# Designing a minibinder for the Prp3 C-terminal domain

The binder covers a mostly helical surface of its target, a small nuclear ribonucleoprotein Prp3 C-terminal domain-containing protein from Protostomia. One stretch of this surface presents a phenylalanine among small and polar side chains, and another is rich in lysine and arginine.

Target sequence: MGVHVAVYRVKDLFECASAKFKVEANASQLHMTGTVALHRGCCVVVVEGGPKQHAKYKRLMLHRIKWEEDMVKDADGSDVPNSCSLVWEGTVQQRAFGDMKFKVFAIEKQARAHFQSHRVEQYWDLAYSGAVLSQAD

Starting binder, 65 residues: SREEIEREIEELKEVLRRYEEEGDTRSLRRAFGLLMTGDPDEVDDDPSDEEIVAILKRYLALLQQ

The two are predicted to dock like this:
């Protein structure tokens, strides 16, 4: 009936070519649509598709990719483990994106505008608010 | 590490060689499962052998950069 959507926040998806490959290649092979927004400190992966595809993709993002084995820089230059969390999932009436593409945004407002142009700025806001809160620790 | 990357490169080359020269589809699909899901026994029949070869070659090229 509807389209299942999952939104993931990744601390750093700039530096690991293998993880970037798996994120894109799995979405393509599962025939999922979506987007990847790369912003320092808060990268967002959105995937759209069916429930079976989402179960496989969730296993990829949360279990098979060992994000925490890579150390990355946080905002103050300290080395911290990389991370990925599922920020939101739900069902919508239609897809917001086409085939998954990676887009780099140096400025947070531009990353938000990307999602806003697709009428899903809440995906960015949910992920980014969590990134700010996790840094307060 | 560079040593781990070089080992992975050689393993992928051998998987591709065995498929192309010996018809070893089992090793091909296990390598695909490891790359895509991390489980060599969780293999889906949807991609053709040629699609899998293309994906593995793209990943090999990435590792060789």

At the outset, the binder's third helix lies against target Phe21. The end of its second helix and the following loop reach from there toward target Asn26, Gln29, Lys56, Arg59 and Arg64.

All structures and outcomes here come from computer prediction, with nothing measured at the bench. Each trial changes binder residues in the working design, the best one so far, and is judged against it.

## Trial 1

Q: In the third helix, arginine 58 goes to phenylalanine, tyrosine 59 to valine and leucine 62 to alanine. All the old residues touch target Phe21. Arg58 also pairs with target Glu24, Tyr59 hydrogen-bonds to target Ser18, and Leu62 meets target Ala17. What is the expected outcome?

A: Binding is likely to be severely impaired, and the changes are dropped. The binder cannot be placed reliably. Disrupting the cover over target Phe21 is a plausible cause, though no single change can be blamed.

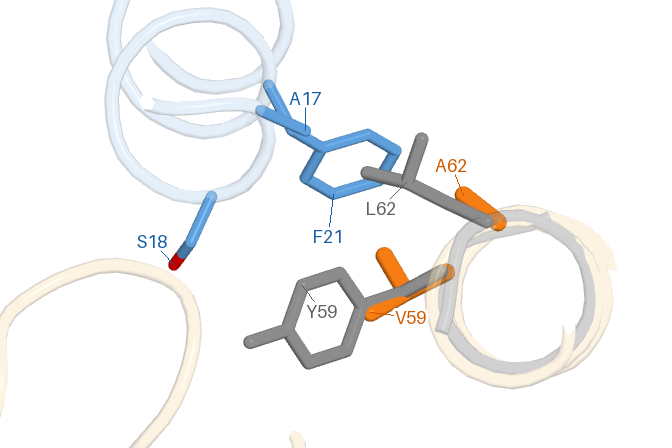
Tyrosine 59 to valine and leucine 62 to alanine, overlaid on the earlier pose, with old side chains gray, new ones orange and target Ala17, Ser18 and Phe21 blue. Throughout, dashed lines are the polar contacts of just the one model drawn; the text follows the consensus of the predictions, so the two can differ.

## Trial 2

Q: In the binder's loop, Met36 rests on target Ala25, Asn26 and Gln29, and Glu42 forms a salt bridge with target Arg59. Binder Arg58 meets target Phe21 and Glu24. Would changing methionine 36 to histidine, glutamate 42 to aspartate and arginine 58 to phenylalanine give a better binder?

A: No, a far worse one is predicted, so the starting design stays. No dependable bound structure emerges. Losing methionine's flexible packing or the salt bridges may contribute.

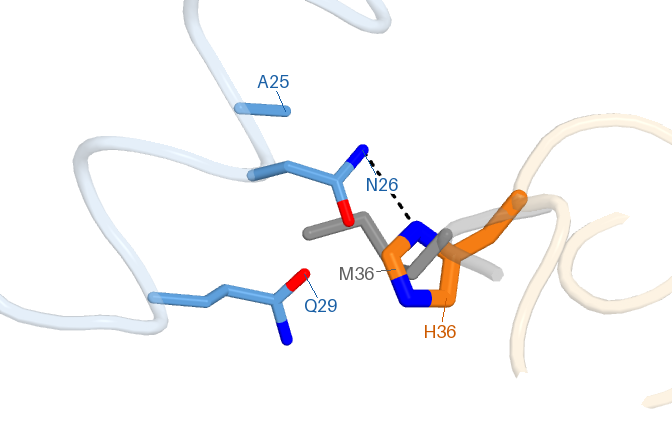
Methionine 36 to histidine, beside target Ala25, Asn26 and Gln29.

## Trial 3

Q: Binder Thr37, in the loop, makes a backbone hydrogen bond with target Arg64. How does threonine 37 to valine look for binding?

A: Promising: predicted binding improves, and Val37 joins the working design. It only grazes target Asn26 and Arg64. Binder Leu34 and Met36 gain backbone hydrogen bonds with that arginine, while Met36 loses its bond with target Asn26. Replacing a hydroxyl with a methyl may let the loop settle more favorably.

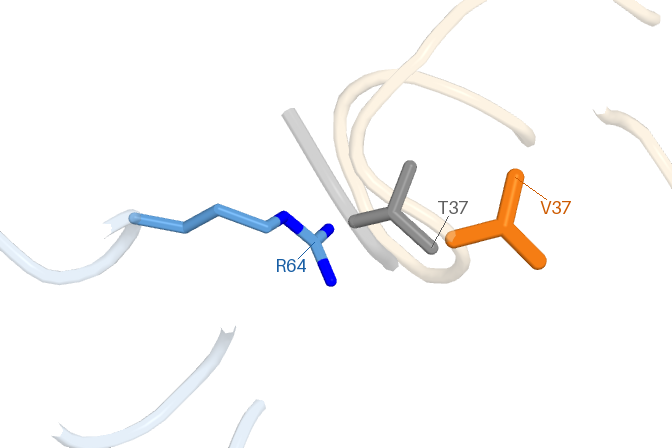
Threonine 37 to valine, beside target Arg64.

## Trial 4

Q: Around the second helix's end, glycine 33 goes to lysine, leucine 35 to lysine and methionine 36 to tryptophan. Gly33 brushes target Arg64, Leu35 lies on target Phe21 and Lys22, and Met36 contacts target Ala25, Asn26, Gln29 and Arg64. Is affinity expected to increase?

A: No; a large decrease is expected, and none is kept. The binder's placement becomes uncertain. Positive charges near target Lys22 and Arg64 could be repelled, and tryptophan could be too bulky.

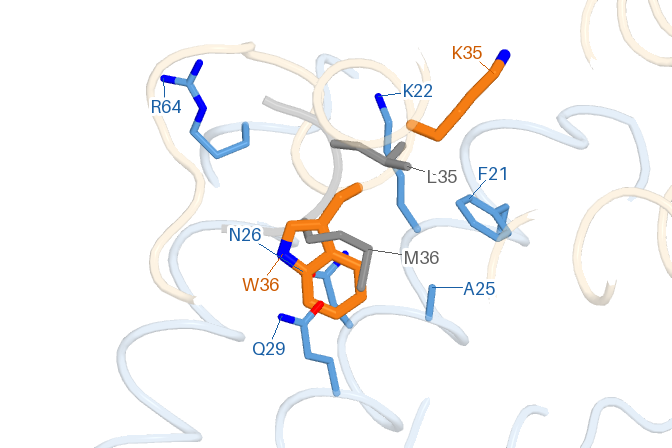
Methionine 36 to tryptophan and leucine 35 to lysine, with target Phe21, Lys22, Ala25, Asn26, Gln29 and Arg64.

## Trial 5

Q: Binder Tyr59 sits against target Ser18 and Phe21, hydrogen-bonding to the serine. Does tyrosine 59 to glutamine leave affinity intact?

A: No, predicted affinity drops sharply, so tyrosine stays. The modelled complex is too uncertain to read. Glutamine can form hydrogen bonds, but probably cannot replace an aromatic ring against target Phe21.

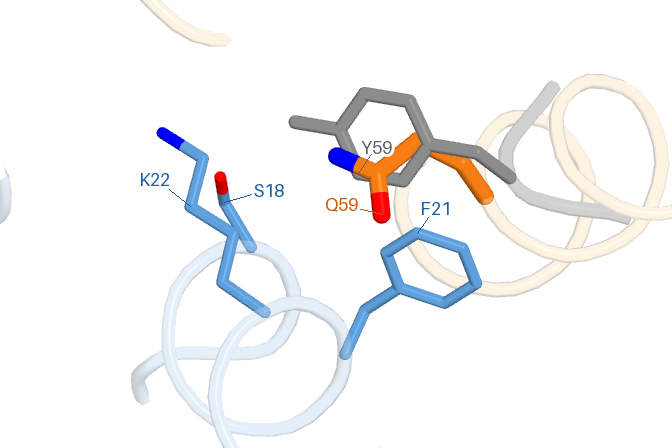
Tyrosine 59 to glutamine, with target Ser18, Phe21 and Lys22.

## Trial 6

Q: Binder Leu34, in the second helix, makes a backbone hydrogen bond with target Arg64. What outcome is expected from leucine 34 to alanine?

A: Binding is likely improved, and Ala34 is carried forward. The backbone bond persists, while binder Leu35 loses contact with target Phe21. These contacts do not explain the gain.

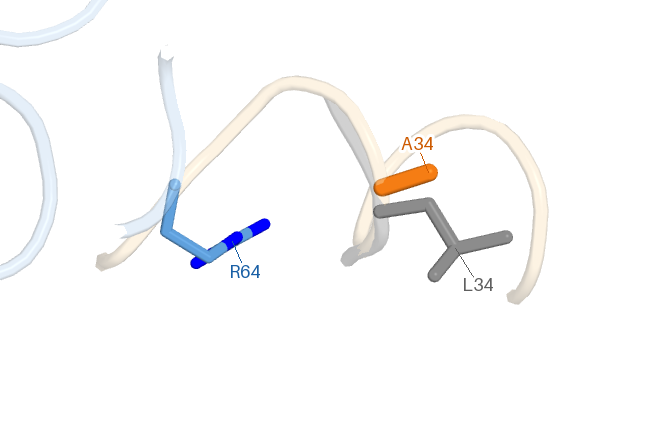
Leucine 34 to alanine, beside target Arg64.

## Trial 7

Q: Binder Val37 now nestles against target Lys56, Leu60 and Arg64, with backbone hydrogen bonds to target Asn26 and Arg59. Would valine 37 to alanine give a better binder?

A: No, a worse binder is predicted, and valine stays. Alanine retains only the contacts with target Asn26 and Leu60. Binder Leu35 regains target Phe21 but loses a backbone bond with target Asn26. A lone methyl probably underfills the space valine occupies.

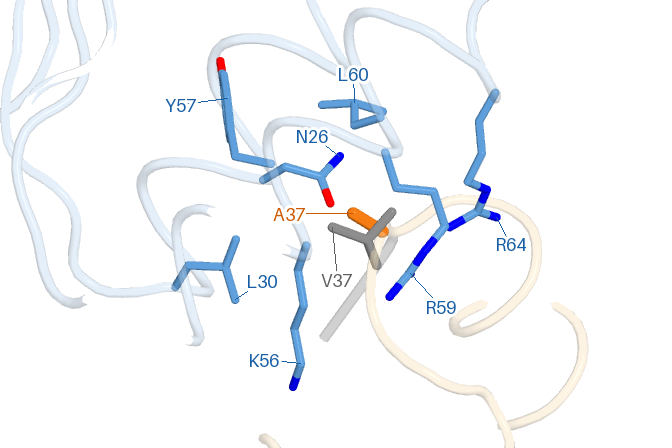
Valine 37 to alanine, among target residues including Asn26, Lys56, Arg59, Leu60 and Arg64.

## Trial 8

Q: Binder Leu62, in the third helix, currently leans on target Phe21. How does leucine 62 to valine look?

A: Promising: computed binding improves, and Val62 is kept. It touches target Ala17 instead, and binder Leu35 returns to target Phe21. The shorter nonpolar side chain may let the helices fit better around that ring.

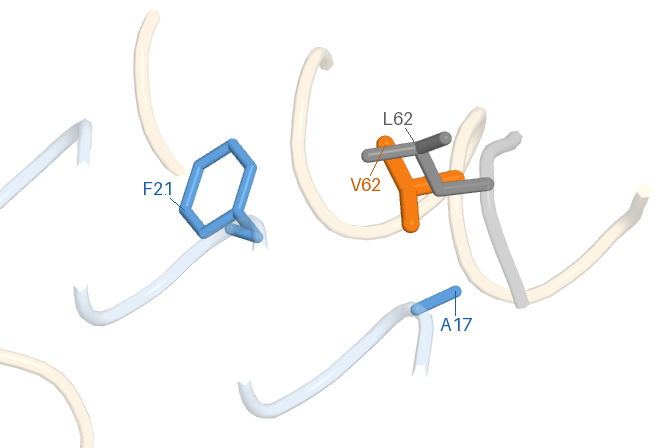
Leucine 62 to valine, with target Ala17 and Phe21.

## Trial 9

Q: Binder Gly33 has a backbone hydrogen bond with target Arg64, loop residue Asp45 pairs with target Lys56, and third-helix Ile55 touches target Phe21. Are glycine 33 to alanine, aspartate 45 to glutamate and isoleucine 55 to threonine together expected to increase affinity?

A: Yes, an increase is expected, and all three enter the working design. Ala33 and Thr55 preserve the old contacts. Glu45 keeps the salt bridge, lies against target Leu30, hydrogen-bonds to target Gln53 and makes a backbone bond with target Gln29. Binder Gly38 and Asp44 gain backbone bonds with target Gln29 and His31, respectively. Meanwhile, binder Leu35 leaves target Phe21 and Lys22, and binder Glu42 loses a salt bridge with target Lys56.

Glutamate's longer reach may help seat the loop, but the credit belongs to the combination.

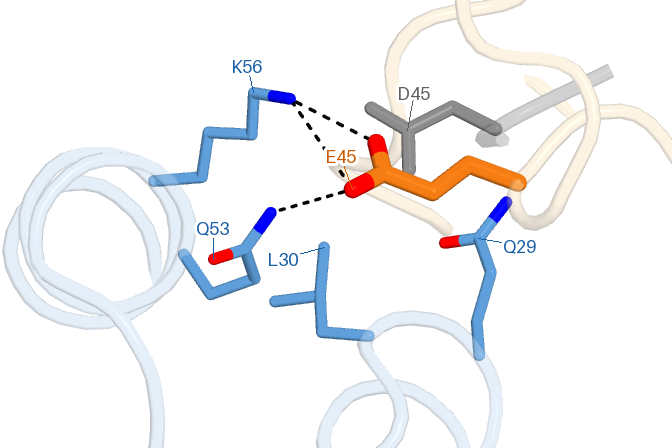
Aspartate 45 to glutamate, with target Gln29, Leu30, Gln53 and Lys56.

## Trial 10

Q: Binder Asp44 rests against target His31, with a backbone hydrogen bond between them. Binder Arg58 and Tyr59 touch target Phe21, and the tyrosine bonds to target Ser18. Do aspartate 44 to glutamate, arginine 58 to lysine and tyrosine 59 to phenylalanine leave affinity intact?

A: No, modelled affinity falls steeply, and the changes are discarded. Lys58 and Phe59 keep their packing, but phenylalanine has no hydroxyl for target Ser18. Glu44 finds no lasting partner, binder Gly38 and Glu45 lose their backbone bonds with target Gln29, and Glu45 leaves target Leu30. The missing hydroxyl, the loosened loop or both could be responsible.

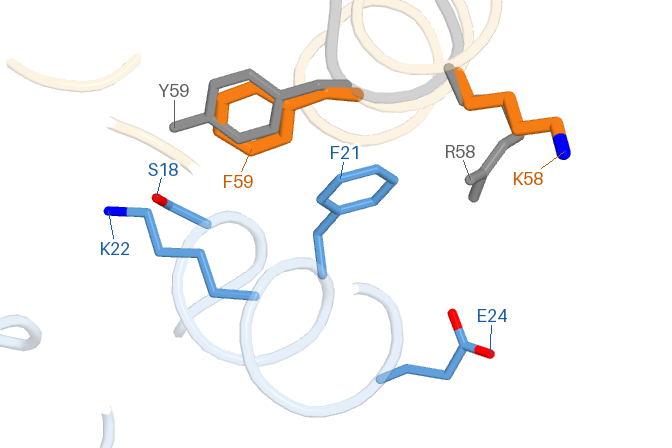
Tyrosine 59 to phenylalanine and arginine 58 to lysine, with target Ser18, Phe21, Lys22 and Glu24.

## Trial 11

Q: Binder Ala34 holds target Arg64 by a backbone hydrogen bond. What outcome is expected from alanine 34 to lysine?

A: Binding is likely comparable, and alanine stays. Lysine makes the same bond, which may explain the tolerance, since a backbone contact needs no particular side chain.

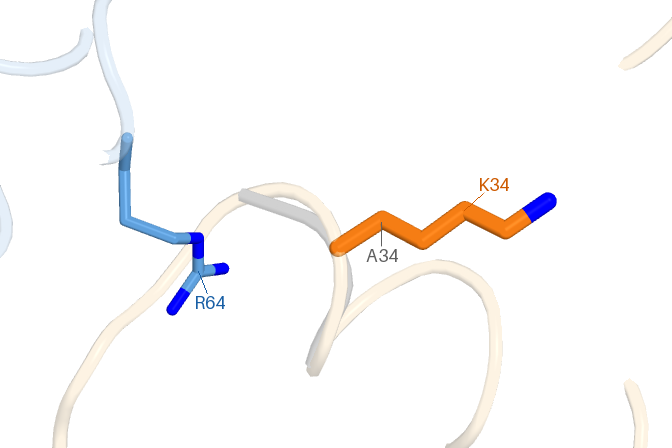
Alanine 34 to lysine, beside target Arg64.

## Trial 12

Q: Binder Asp44 meets target His31 through packing and a backbone hydrogen bond. Would aspartate 44 to threonine give a better binder?

A: No, the prediction is a worse binder, so aspartate remains. Threonine makes no consistent contact with the target. Binder Phe32, Gly38 and Glu45 lose interactions with target Gln29, although binder Leu35 regains target Phe21 and Lys22. Similar losses accompany Glu44 in trial 10, suggesting that aspartate supports the loop's bound shape.

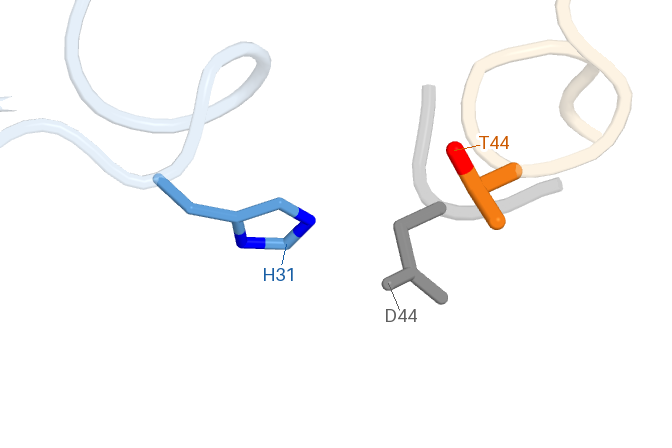
Aspartate 44 to threonine, beside target His31.

## Trial 13

Q: Binder Arg58 lies along target Phe21. How does arginine 58 to methionine look?

A: Unremarkable, with predicted binding about the same, so arginine stays. Methionine also covers the ring, and binder Leu35 picks up target Phe21 and Lys22. In this design, a long side chain at position 58 seems to serve with or without a charge.

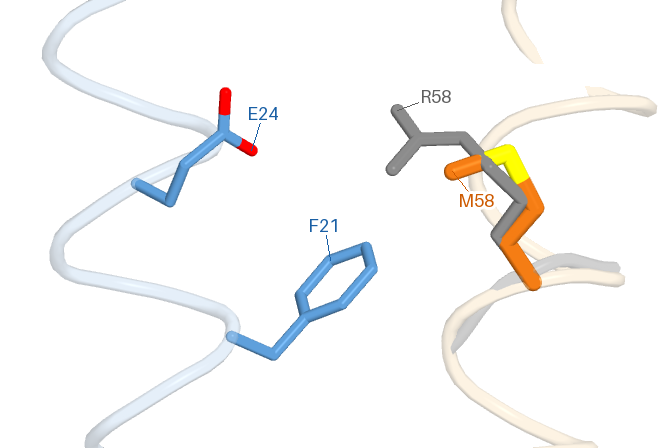
Arginine 58 to methionine, with target Phe21 and Glu24.

## Trial 14

Q: Binder Glu45 contacts target Gln29, Leu30 and Gln53 and forms a salt bridge with target Lys56. Is glutamate 45 to glutamine expected to increase affinity?

A: No; little change is expected, and glutamate stays. Glutamine shows only a hydrogen bond to target Lys56, while binder Leu35 regains target Lys22. The charge appears dispensable, though the contacts do not explain why the other losses cost so little.

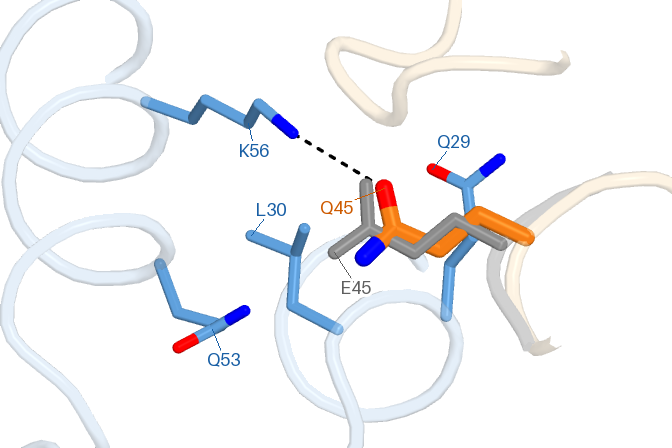
Glutamate 45 to glutamine, with target Gln29, Leu30, Gln53 and Lys56.

## Trial 15

Q: Binder Val37 fits among target Asn26, Lys56, Leu60 and Arg64, with a backbone bond to the asparagine. Does valine 37 to tyrosine leave affinity intact?

A: No, predicted affinity drops greatly, and valine is retained. Tyrosine lies against target Gln29 and Leu30 instead, hydrogen-bonding to the glutamine. Nearby contacts rearrange: binder Leu35 and Glu42 gain partners, but binder Ala33, Met36 and Gly38 lose interactions with target Arg64, Asn26 and Gln29, respectively. The ring is probably too large for valine's place and displaces the loop.

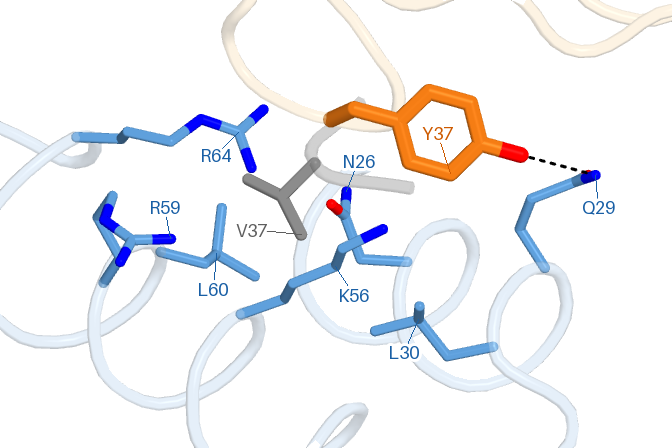
Valine 37 to tyrosine, among target residues including Asn26, Gln29, Leu30, Leu60 and Arg64.

## Trial 16

Q: Binder Tyr59 still touches target Phe21 and hydrogen-bonds to target Ser18. What outcome is expected from tyrosine 59 to glutamate?

A: Binding is likely to be much weaker, and the working design stands. No trustworthy bound arrangement is found. As with glutamine, losing the ring is a probable cause, and a charge beside target Phe21 may add to the cost.

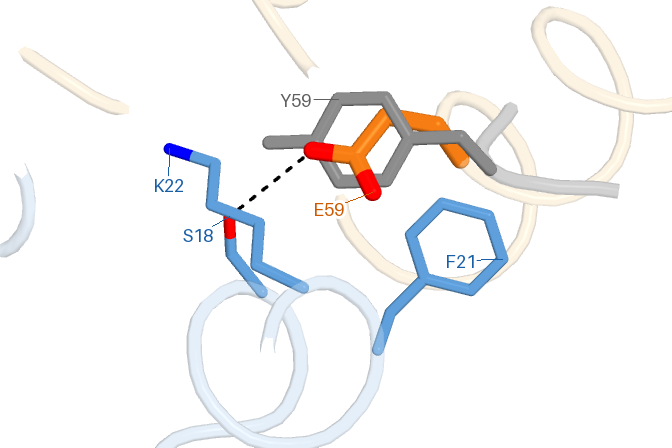
Tyrosine 59 to glutamate, with target Ser18, Phe21 and Lys22.

## The resulting design

The best design overall: SREEIEREIEELKEVLRRYEEEGDTRSLRRAFAALMVGDPDEVDEDPSDEEIVATLKRYLAVLQQ

It carries glycine 33 to alanine, leucine 34 to alanine, threonine 37 to valine, aspartate 45 to glutamate, isoleucine 55 to threonine and leucine 62 to valine. It is predicted to bind far better than the starting design, and its interface is modelled with confidence.

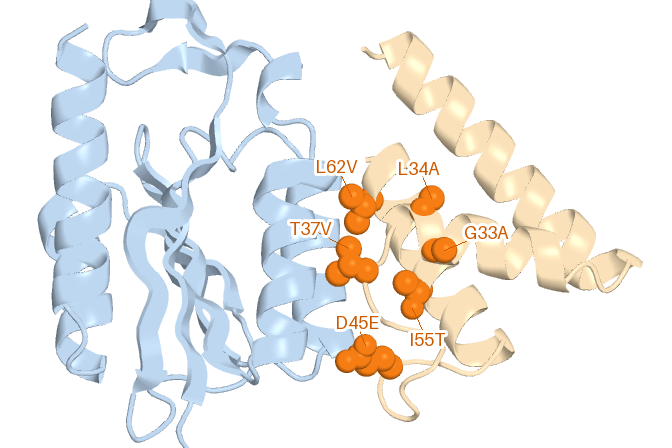
The whole final complex, with the target pale blue, the binder pale orange and side chains that differ from the start as orange spheres.

## What this target wants from a binder

Around target Ala17, Ser18 and Phe21, the predictions favor a helix with tyrosine at binder position 59, offering both a ring and a hydroxyl. Valine is preferred to leucine at 62. Arginine or methionine serves at 58, and threonine is accommodated at 55.

Across the rest of the site, they favor a closely fitted helix end and loop. Binder positions 33 and 34 hold target Arg64 through backbone bonds, with alanine suitable at both and lysine tolerated at 34. Binder Met36 covers target Ala25, Asn26 and Gln29, though it is never changed alone. Position 37 does best with valine's compact, branched, nonpolar side chain, and position 44 with aspartate beside target His31. At 45, either glutamate or glutamine reaches target Lys56.

The predictions argue against flexible polar replacements for binder Tyr59, against shrinking Val37 or making it aromatic, and against threonine at 44. Lysines at 33 and 35 combined with tryptophan at 36 also fare badly. Even conservative changes deserve caution when, together, they remove the bond to target Ser18 and loosen the loop from target Gln29 and His31.